The target is a bacterial DUF1801 domain-containing protein.

Target sequence: MSDIKEKFSSVDDYIRSFPEDVQEILEQLRQIIKATVPEAEEVISYNMPTYKLNGQLVYFAGWKKHIALYAAGSAAKLYADELVPYLQDKGTLQFPLNQPMPFDLIRRIVLYRAQENLDTQSSKTV

Starting minibinder sequence: SAVRYLLNKFEMIYEMFKEIMKLIREAGSEKTRKELKELFGAFRSVMKPFMEDYKEEIKKLLSQ

Predicted starting complex, target first:
Amino acid sequence: MSDIKEKFSSVDDYIRSFPEDVQEILEQLRQIIKATVPEAEEVISYNMPTYKLNGQLVYFAGWKKHIALYAAGSAAKLYADELVPYLQDKGTLQFPLNQPMPFDLIRRIVLYRAQENLDTQSSKTV
Amino acid sequence: SAVRYLLNKFEMIYEMFKEIMKLIREAGSEKTRKELKELFGAFRSVMKPFMEDYKEEIKKLLSQ
């Protein structure tokens, strides 16, 4: 019934489901993404905050000990030295909650991904 | 609560799995294959922390 809500209906609801200190970090991450790519669509997909700009841009999730940013792998070659502490897999970054969040690096990653999506659109004329 | 947290994470995994299967079925374009690669990478990266959280929460519940 309505006793257990398995799906989030909004990014606000998603963020609110975490402890207060994690909520602050998630809101900061949300605001960095929105400021970097204001034209991106913000939705819930895969039961987590998702951003779209001509396809999937990035999505993020809170975990017990880290924040994950997904779909960032194409930026890994560009920022490899800076990403070493966070890189788990091609395309996924994990940021420990017991360390400062590298928001400027995240901003640059998000911007690179936005440019890549727009460039891909121009190559699909056939 | 721990139950709600785990159910929310399971829903994430379930939705990813369904979309992966859909993209495999439709993998005819470069864009679709790119989406599949990215989503499968994300899917692989969520399984380990999910299993760690699941084991931890089940242990707590059974010890109560």
């Amino acid at each position: 019934m309505s006793d257990i809500k398995e799906k989030f209906s909004s990014v606000d609801d998603y963020i609110r489901s975490f402890p207060e200190d994690v909520q602050e970090i998630l809101e900061q991450l949300r605001q960095i993404i929105k400021a970097t790519v204001p034209e991106a669509e913000e939705v819930i997909s895969y039961n987590m905050p998702t951003y779209k700009l001509n396809g999937q841009l990035v999505y993020f999730a809170g975990w017990k000990k880290h924040i994950a940013l997904y779909a960032a792998g194409s930026a890994a070659k560009l920022y490899a030295d800076e990403l070493v502490p966070y890189l788990q897999d091609k395309g996924t970054l994990q940021f420990p909650l017991n360390q400062p969040m590298p928001f400027d690096l995240i901003r640059r990653i998000v911007l690179y991904r936005a440019q890549e999506n727009l460039d891909t659109q121009s190559s699909k004329t056939v | 609560s721990a139950v709600r947290y785990l159910l929310n994470k399971f829903e994430m995994i379930y939705e990813m799995f369904k979309e992966i299967m859909k993209l495999i079925r439709e993998a005819g374009s470069e864009k679709t294959r790119k989406e599949l690669k990215e989503l499968f990478g994300a899917f692989r990266s969520v399984m380990k922390p999910f299993m760690e959280d699941y084991k931890e929460e089940i242990k707590k519940l059974l010890s109560q």

All structures and binding outcomes here are computed predictions, with no experimental measurements behind them.

## Mutant 1: position 42

A to G at position 42, in binder helix 2, leaves predicted binding unchanged. The alanine rests against target Y59 and Y70, whereas glycine only grazes target Y70 and T92. The methyl group seems to contribute little, and the starting design remains the current lead.

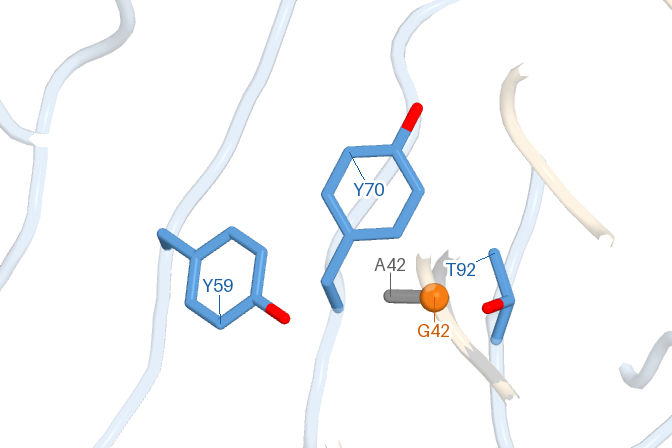
A to G at position 42, with the old side chain gray, the new residue orange, and target Y59, Y70 and T92 blue. Here and below, any dashes link polar atoms that lie close in one sampled model; only those that persist from model to model count as bonds in the text.

## Mutant 2: position 16

M to W at position 16, in helix 1, is computed to be unfavorable. Methionine lies against target Y46, and tryptophan also reaches target M48 and Y70. More contact does not help, perhaps because a rigid ring fits less comfortably than a flexible chain. Methionine stays.

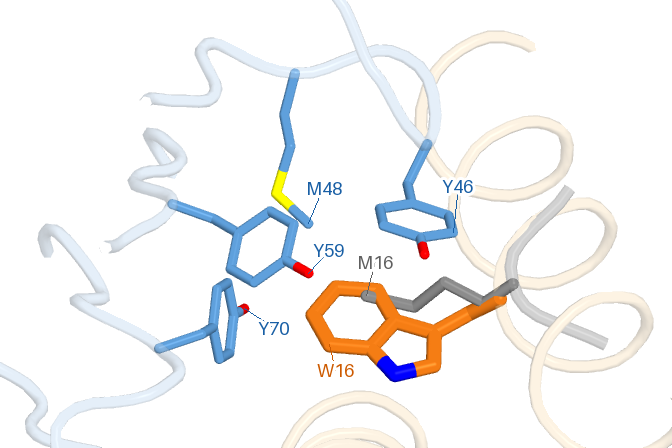
M to W at position 16, with target Y46, M48, Y59 and Y70.

## Mutant 3: position 35

With E to Y at position 35, in helix 2, predicted affinity rises. Glutamate has no lasting partner on the target, but tyrosine hydrogen-bonds to target Y46 and leans against target Q56. A ring tipped with a hydroxyl offers both packing and polar bonding, which probably suits this spot. This mutant becomes the current lead.

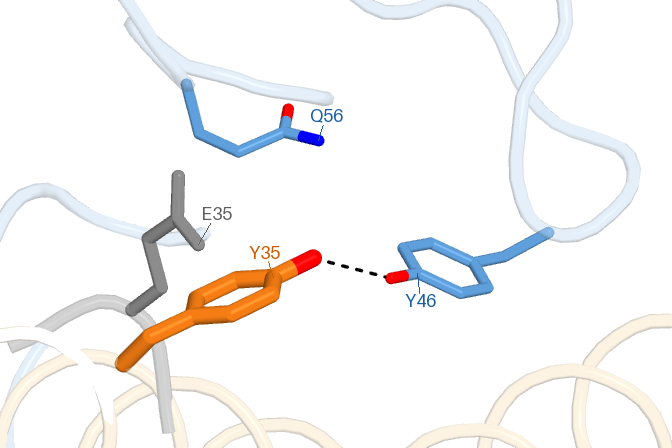
E to Y at position 35, with target Y46 and Q56.

## Mutant 4: positions 4, 7 and 16

Helix 1 receives R to V at position 4, L to M at position 7 and M to Y at position 16, and predicted affinity falls sharply. Position 4 is unengaged in both designs, and position 7 trades target E6 for I4.

Binder Y16 keeps target Y46 and adds M48 and Y59, but binder M12 loses target Y46 and binder E15 loses its bond to the target N47 backbone. Like tryptophan, this ring may crowd the site, though its effect is not isolated. The mutant is discarded.

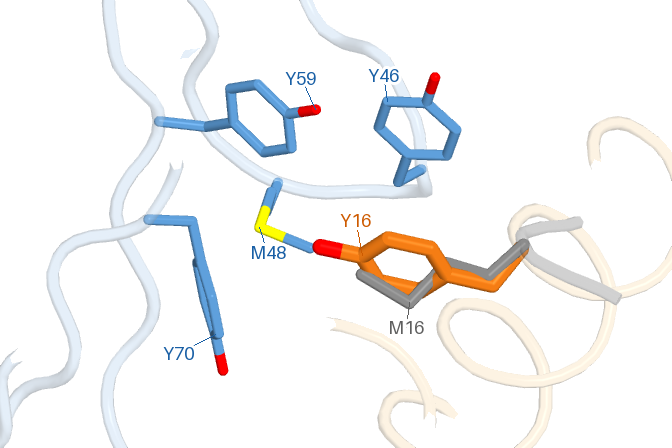
M to Y at position 16, with target Y46, M48, Y59 and Y70.

## Mutant 5: positions 41, 45 and 50

Combining G to V at position 41, S to E at position 45 and F to L at position 50, all in helix 2, is predicted to be strongly deleterious. The binder shifts, and valine loses glycine's faint contacts. Glutamate meets target K90 but gives up serine's hydrogen bond to target T92, while leucine still touches target W63. The lost bond or the missing aromatic ring could matter. None of these mutations is kept.

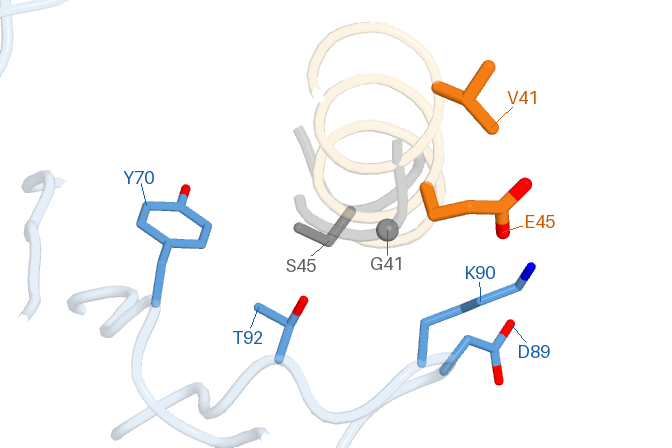
S to E at position 45 and G to V at position 41, with target Y70, D89, K90 and T92.

## Mutant 6: positions 4, 11 and 56

The mutant with R to E at position 4, E to F at position 11 and E to A at position 56 ranks far lower and is dropped. It docks differently, with binder E4 reaching target W63 and H66. Position 11 leaves target K7 and N47 for M48, Y59 and Y70, and position 56 loses a salt bridge to target K64. Phenylalanine may favor the more hydrophobic patch, but the rearrangement obscures individual effects.

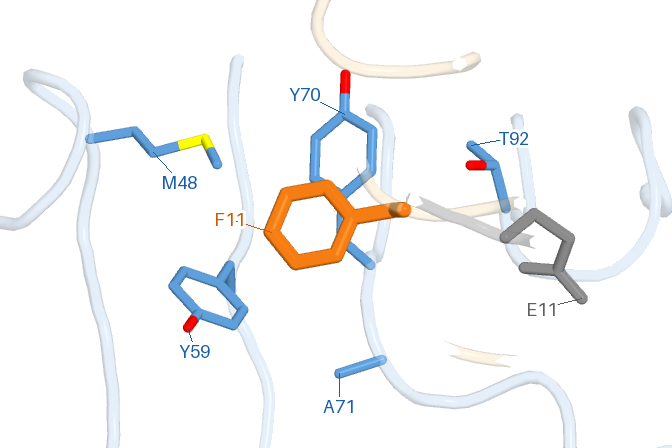
E to F at position 11, with the old binder overlaid on the new pose near target M48, Y59 and Y70.

## Mutant 7: positions 8, 49 and 53

With N to H at position 8, P to D at position 49 and D to E at position 53, predicted binding is improved. On helix 1, histidine retains asparagine's contacts with target F8 and N47, adding packing against target E6 and a hydrogen bond to the target K5 backbone.

On helix 2, proline only rests against target W63 and H66, whereas aspartate keeps W63 and hydrogen-bonds to target H66 and Q94. The longer binder E53 keeps target K64, bonds to its backbone and reaches target W63. The new hydrogen bonds plausibly explain the gain, though no single mutation can be credited. All three enter the current lead.

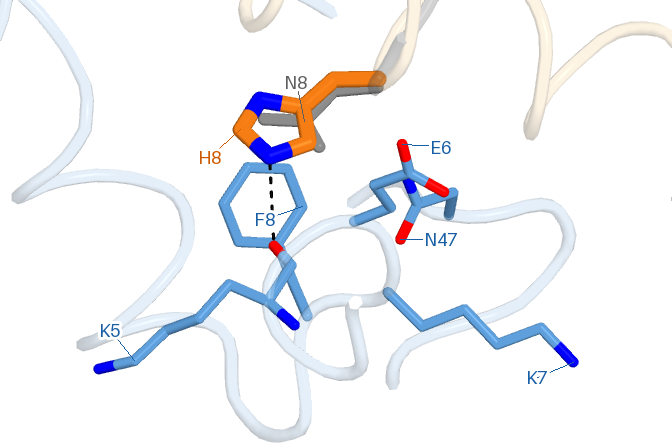
N to H at position 8, with target K5, E6, F8 and N47.

## Mutant 8: positions 31, 34 and 45

Together, K to R at position 31, K to R at position 34 and S to N at position 45 are predicted to be neutral. Along helix 2, binder R31 touches target V126 and position 34 stays free. Asparagine preserves the hydrogen bond to target T92 and adds one to the target D89 backbone, but loses target Y70. The trade appears even, and the lead stands.

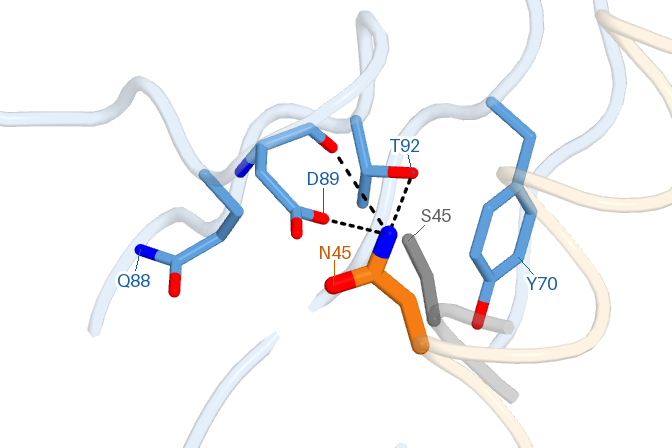
S to N at position 45, with target Y70, D89 and T92.

## Mutant 9: position 48

K to M at position 48 ranks about level with the current lead and is not adopted. This helix 2 lysine has no stable target contact, and methionine merely brushes target Q88, probably burying too little surface to matter.

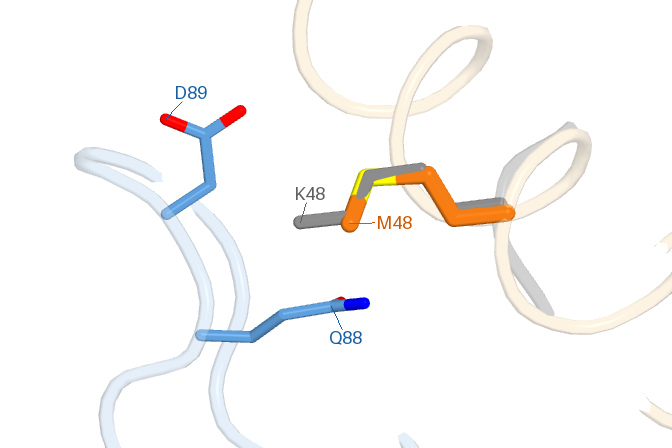
K to M at position 48, with target Q88 and D89.

## Mutant 10: positions 5, 9 and 53

After Y to L at position 5, K to I at position 9 and E to M at position 53, predicted binding is greatly reduced. The old residues all hydrogen-bond to the target backbone, at G62 or K64, and hydrophobic side chains cannot replace those bonds. Methionine still lies against target W63 and K64, but the binder shifts, leucine moves to target I4 and isoleucine disengages. These bonds likely hold both helices in place. The lead is retained.

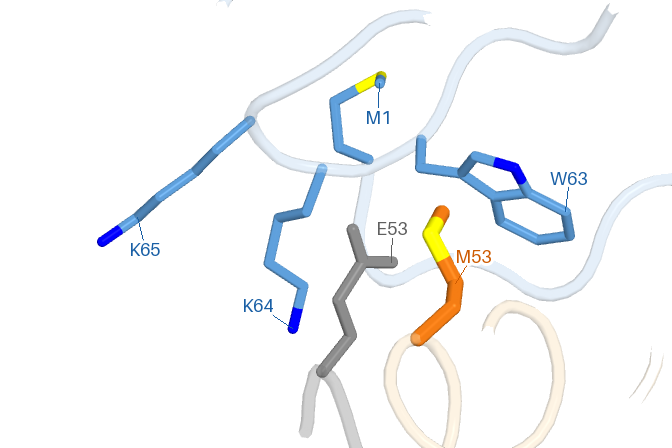
E to M at position 53, with target W63, K64 and K65.

## Mutant 11: positions 5, 19 and 53

The set of Y to L at position 5, E to D at position 19 and E to K at position 53 is computed to be highly unfavorable. No reliable binding arrangement emerges, so new contacts cannot explain the result. The mutations remove the side chains bonded to the target K64 backbone and shorten one touching target Y46. Lysine might also repel target K64. Nothing carries forward.

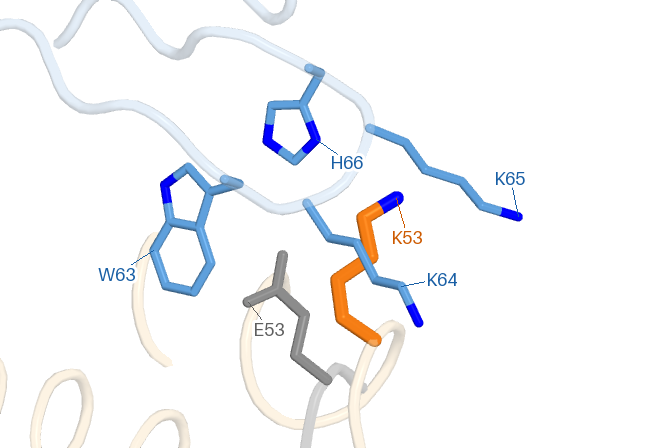
E to K at position 53, with target W63, K64, K65 and H66.

## Mutant 12: positions 8, 19 and 53

With H to F at position 8, E to R at position 19 and E to H at position 53, predicted affinity falls steeply. All three positions keep their packing partners. However, position 8 loses its hydrogen bonds to target K5 and N47, and neither position 53 nor binder Y5 still bonds to the target K64 backbone. Binder D49 gains bonds to target W63 and Y70, apparently without compensating. Packing alone seems insufficient here, and the mutant is set aside.

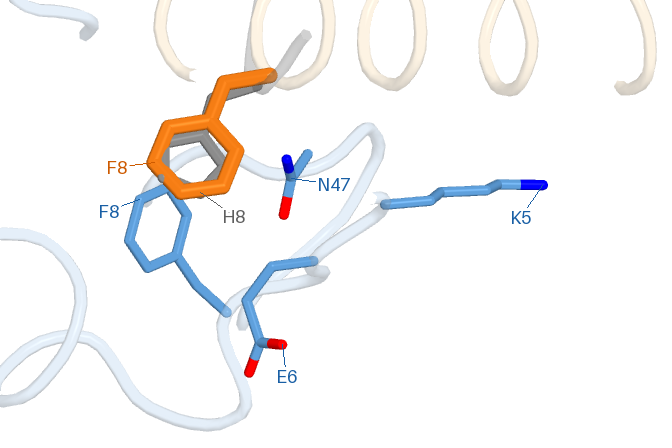
H to F at position 8, with target K5, E6, F8 and N47.

## Mutant 13: positions 37, 41 and 45

In helix 2, K to R at position 37, G to N at position 41 and S to N at position 45 leave predicted binding unchanged. Position 37 stays off the target, and binder N41 settles against target K90, which glycine only skims. Binder N45 again keeps the bond to target T92 while exchanging target Y70 for D89. The current lead holds.

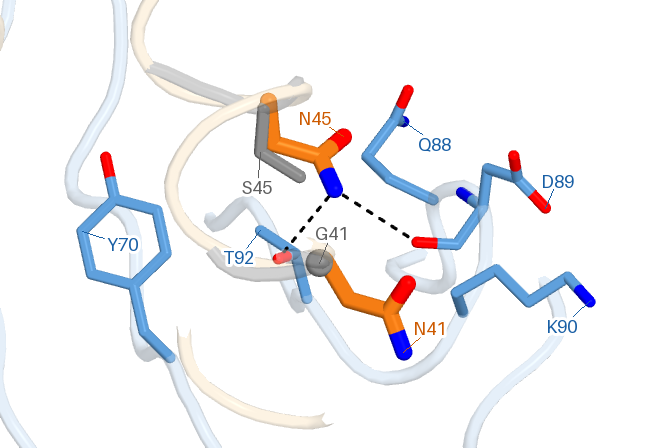
S to N at position 45 and G to N at position 41, with target Y70, D89, K90 and T92.

## Mutant 14: positions 6, 34 and 46

L to F at position 6, K to R at position 34 and V to A at position 46 are jointly predicted to be neutral. Position 6 contacts the target in neither form. The previously free position 34 gains a salt bridge to target E116 and a hydrogen bond to target N117, but approaches the positive target R113. Alanine keeps target W63 and loses Y70. Gains and losses may cancel, and none of the mutations is kept.

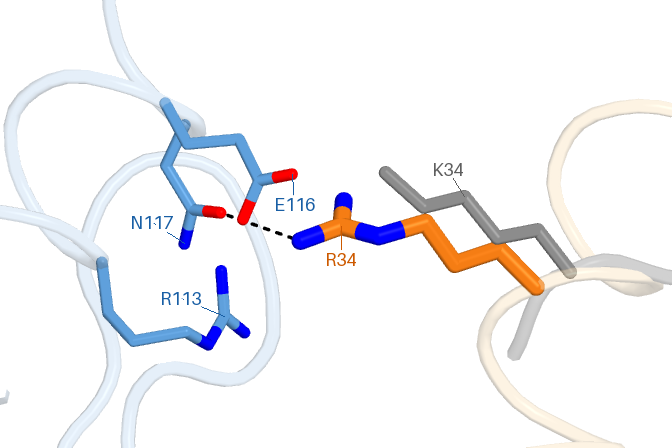
K to R at position 34, with target R113, E116 and N117.

## Mutant 15: positions 11, 31 and 34

The mutant carrying E to T at position 11, K to R at position 31 and K to R at position 34 ranks about the same. Threonine still sits against target K7 and N47, shedding both the salt bridge to K7 and a possibly offsetting repulsion from target E6. Binder R31 nears the like charge of target K124, and binder R34 finds no partner. The lead is unchanged.

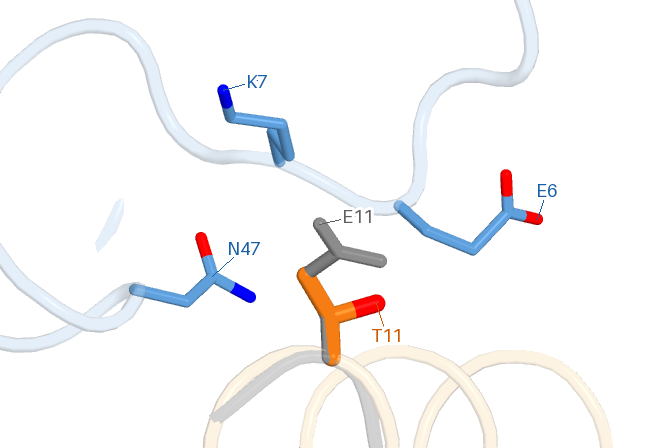
E to T at position 11, with target E6, K7 and N47.

## Mutant 16: position 34

On its own, K to R at position 34 leaves predicted affinity steady and is not retained. Arginine hydrogen-bonds to target T120, where lysine has no persistent contact. Its partners vary between mutants, suggesting a mobile side chain at the rim of the interface.

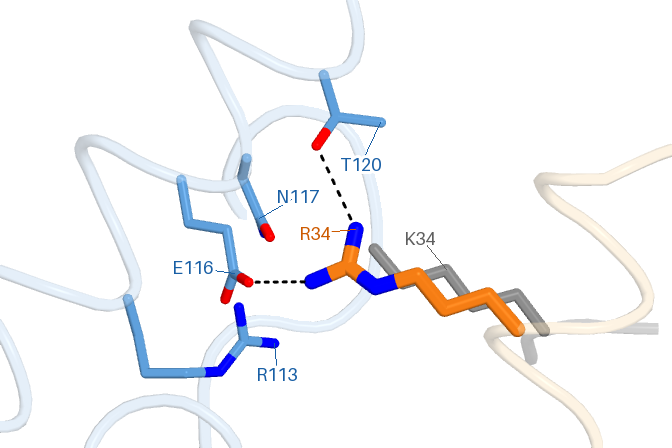
K to R at position 34, with target R113, E116, N117 and T120.

## Mutant 17: positions 3, 7 and 46

V to A at position 3, L to A at position 7 and V to A at position 46 are computed to be neutral together. Position 3 is outside the interface. Contacts fade between position 7 and target E6, and between position 46 and target W63 and Y70. These side chains appear to carry little load, and the lead stays.

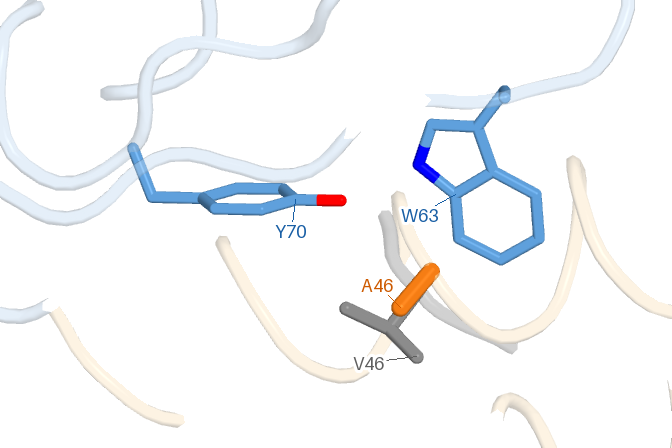
V to A at position 46, with target W63 and Y70.

## What the target wants

The best design is mutant 7, which ranks far higher than the start and has a confidently predicted interface. It carries N to H at position 8, E to Y at position 35, P to D at position 49 and D to E at position 53.

Final sequence: SAVRYLLHKFEMIYEMFKEIMKLIREAGSEKTRKYLKELFGAFRSVMKDFMEEYKEEIKKLLSQ

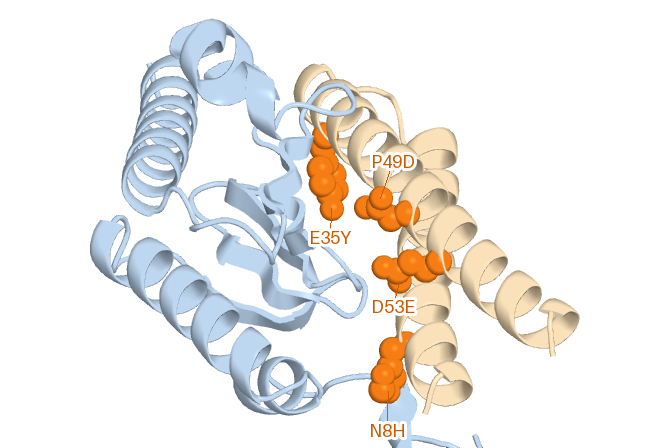
The final complex, with the target pale blue, the binder pale orange and side chains that differ from the start as orange spheres.

The predictions favor a hydrophobic center ringed by hydrogen bonds. Binder M12, M16, L39 and F50 together cover target Y46, M48, Y59 and W63. Binder Y35, the only mutation predicted to be beneficial in isolation, bonds to target Y46 and Q56. Binder Y5, H8, K9, E15 and E53 offer polar groups to the target backbone, while binder D49 engages target H66 and Q94. At position 45, serine and asparagine both maintain the bond to target T92.

The substitutions tried at positions 31, 34, 42, 46 and 48 make little predicted difference. The predictions disfavor large aromatics at position 16. On the less direct evidence of combined mutations, they also favor keeping position 11 polar and position 53 acidic, and avoiding purely hydrophobic side chains at positions 5, 8 and 9.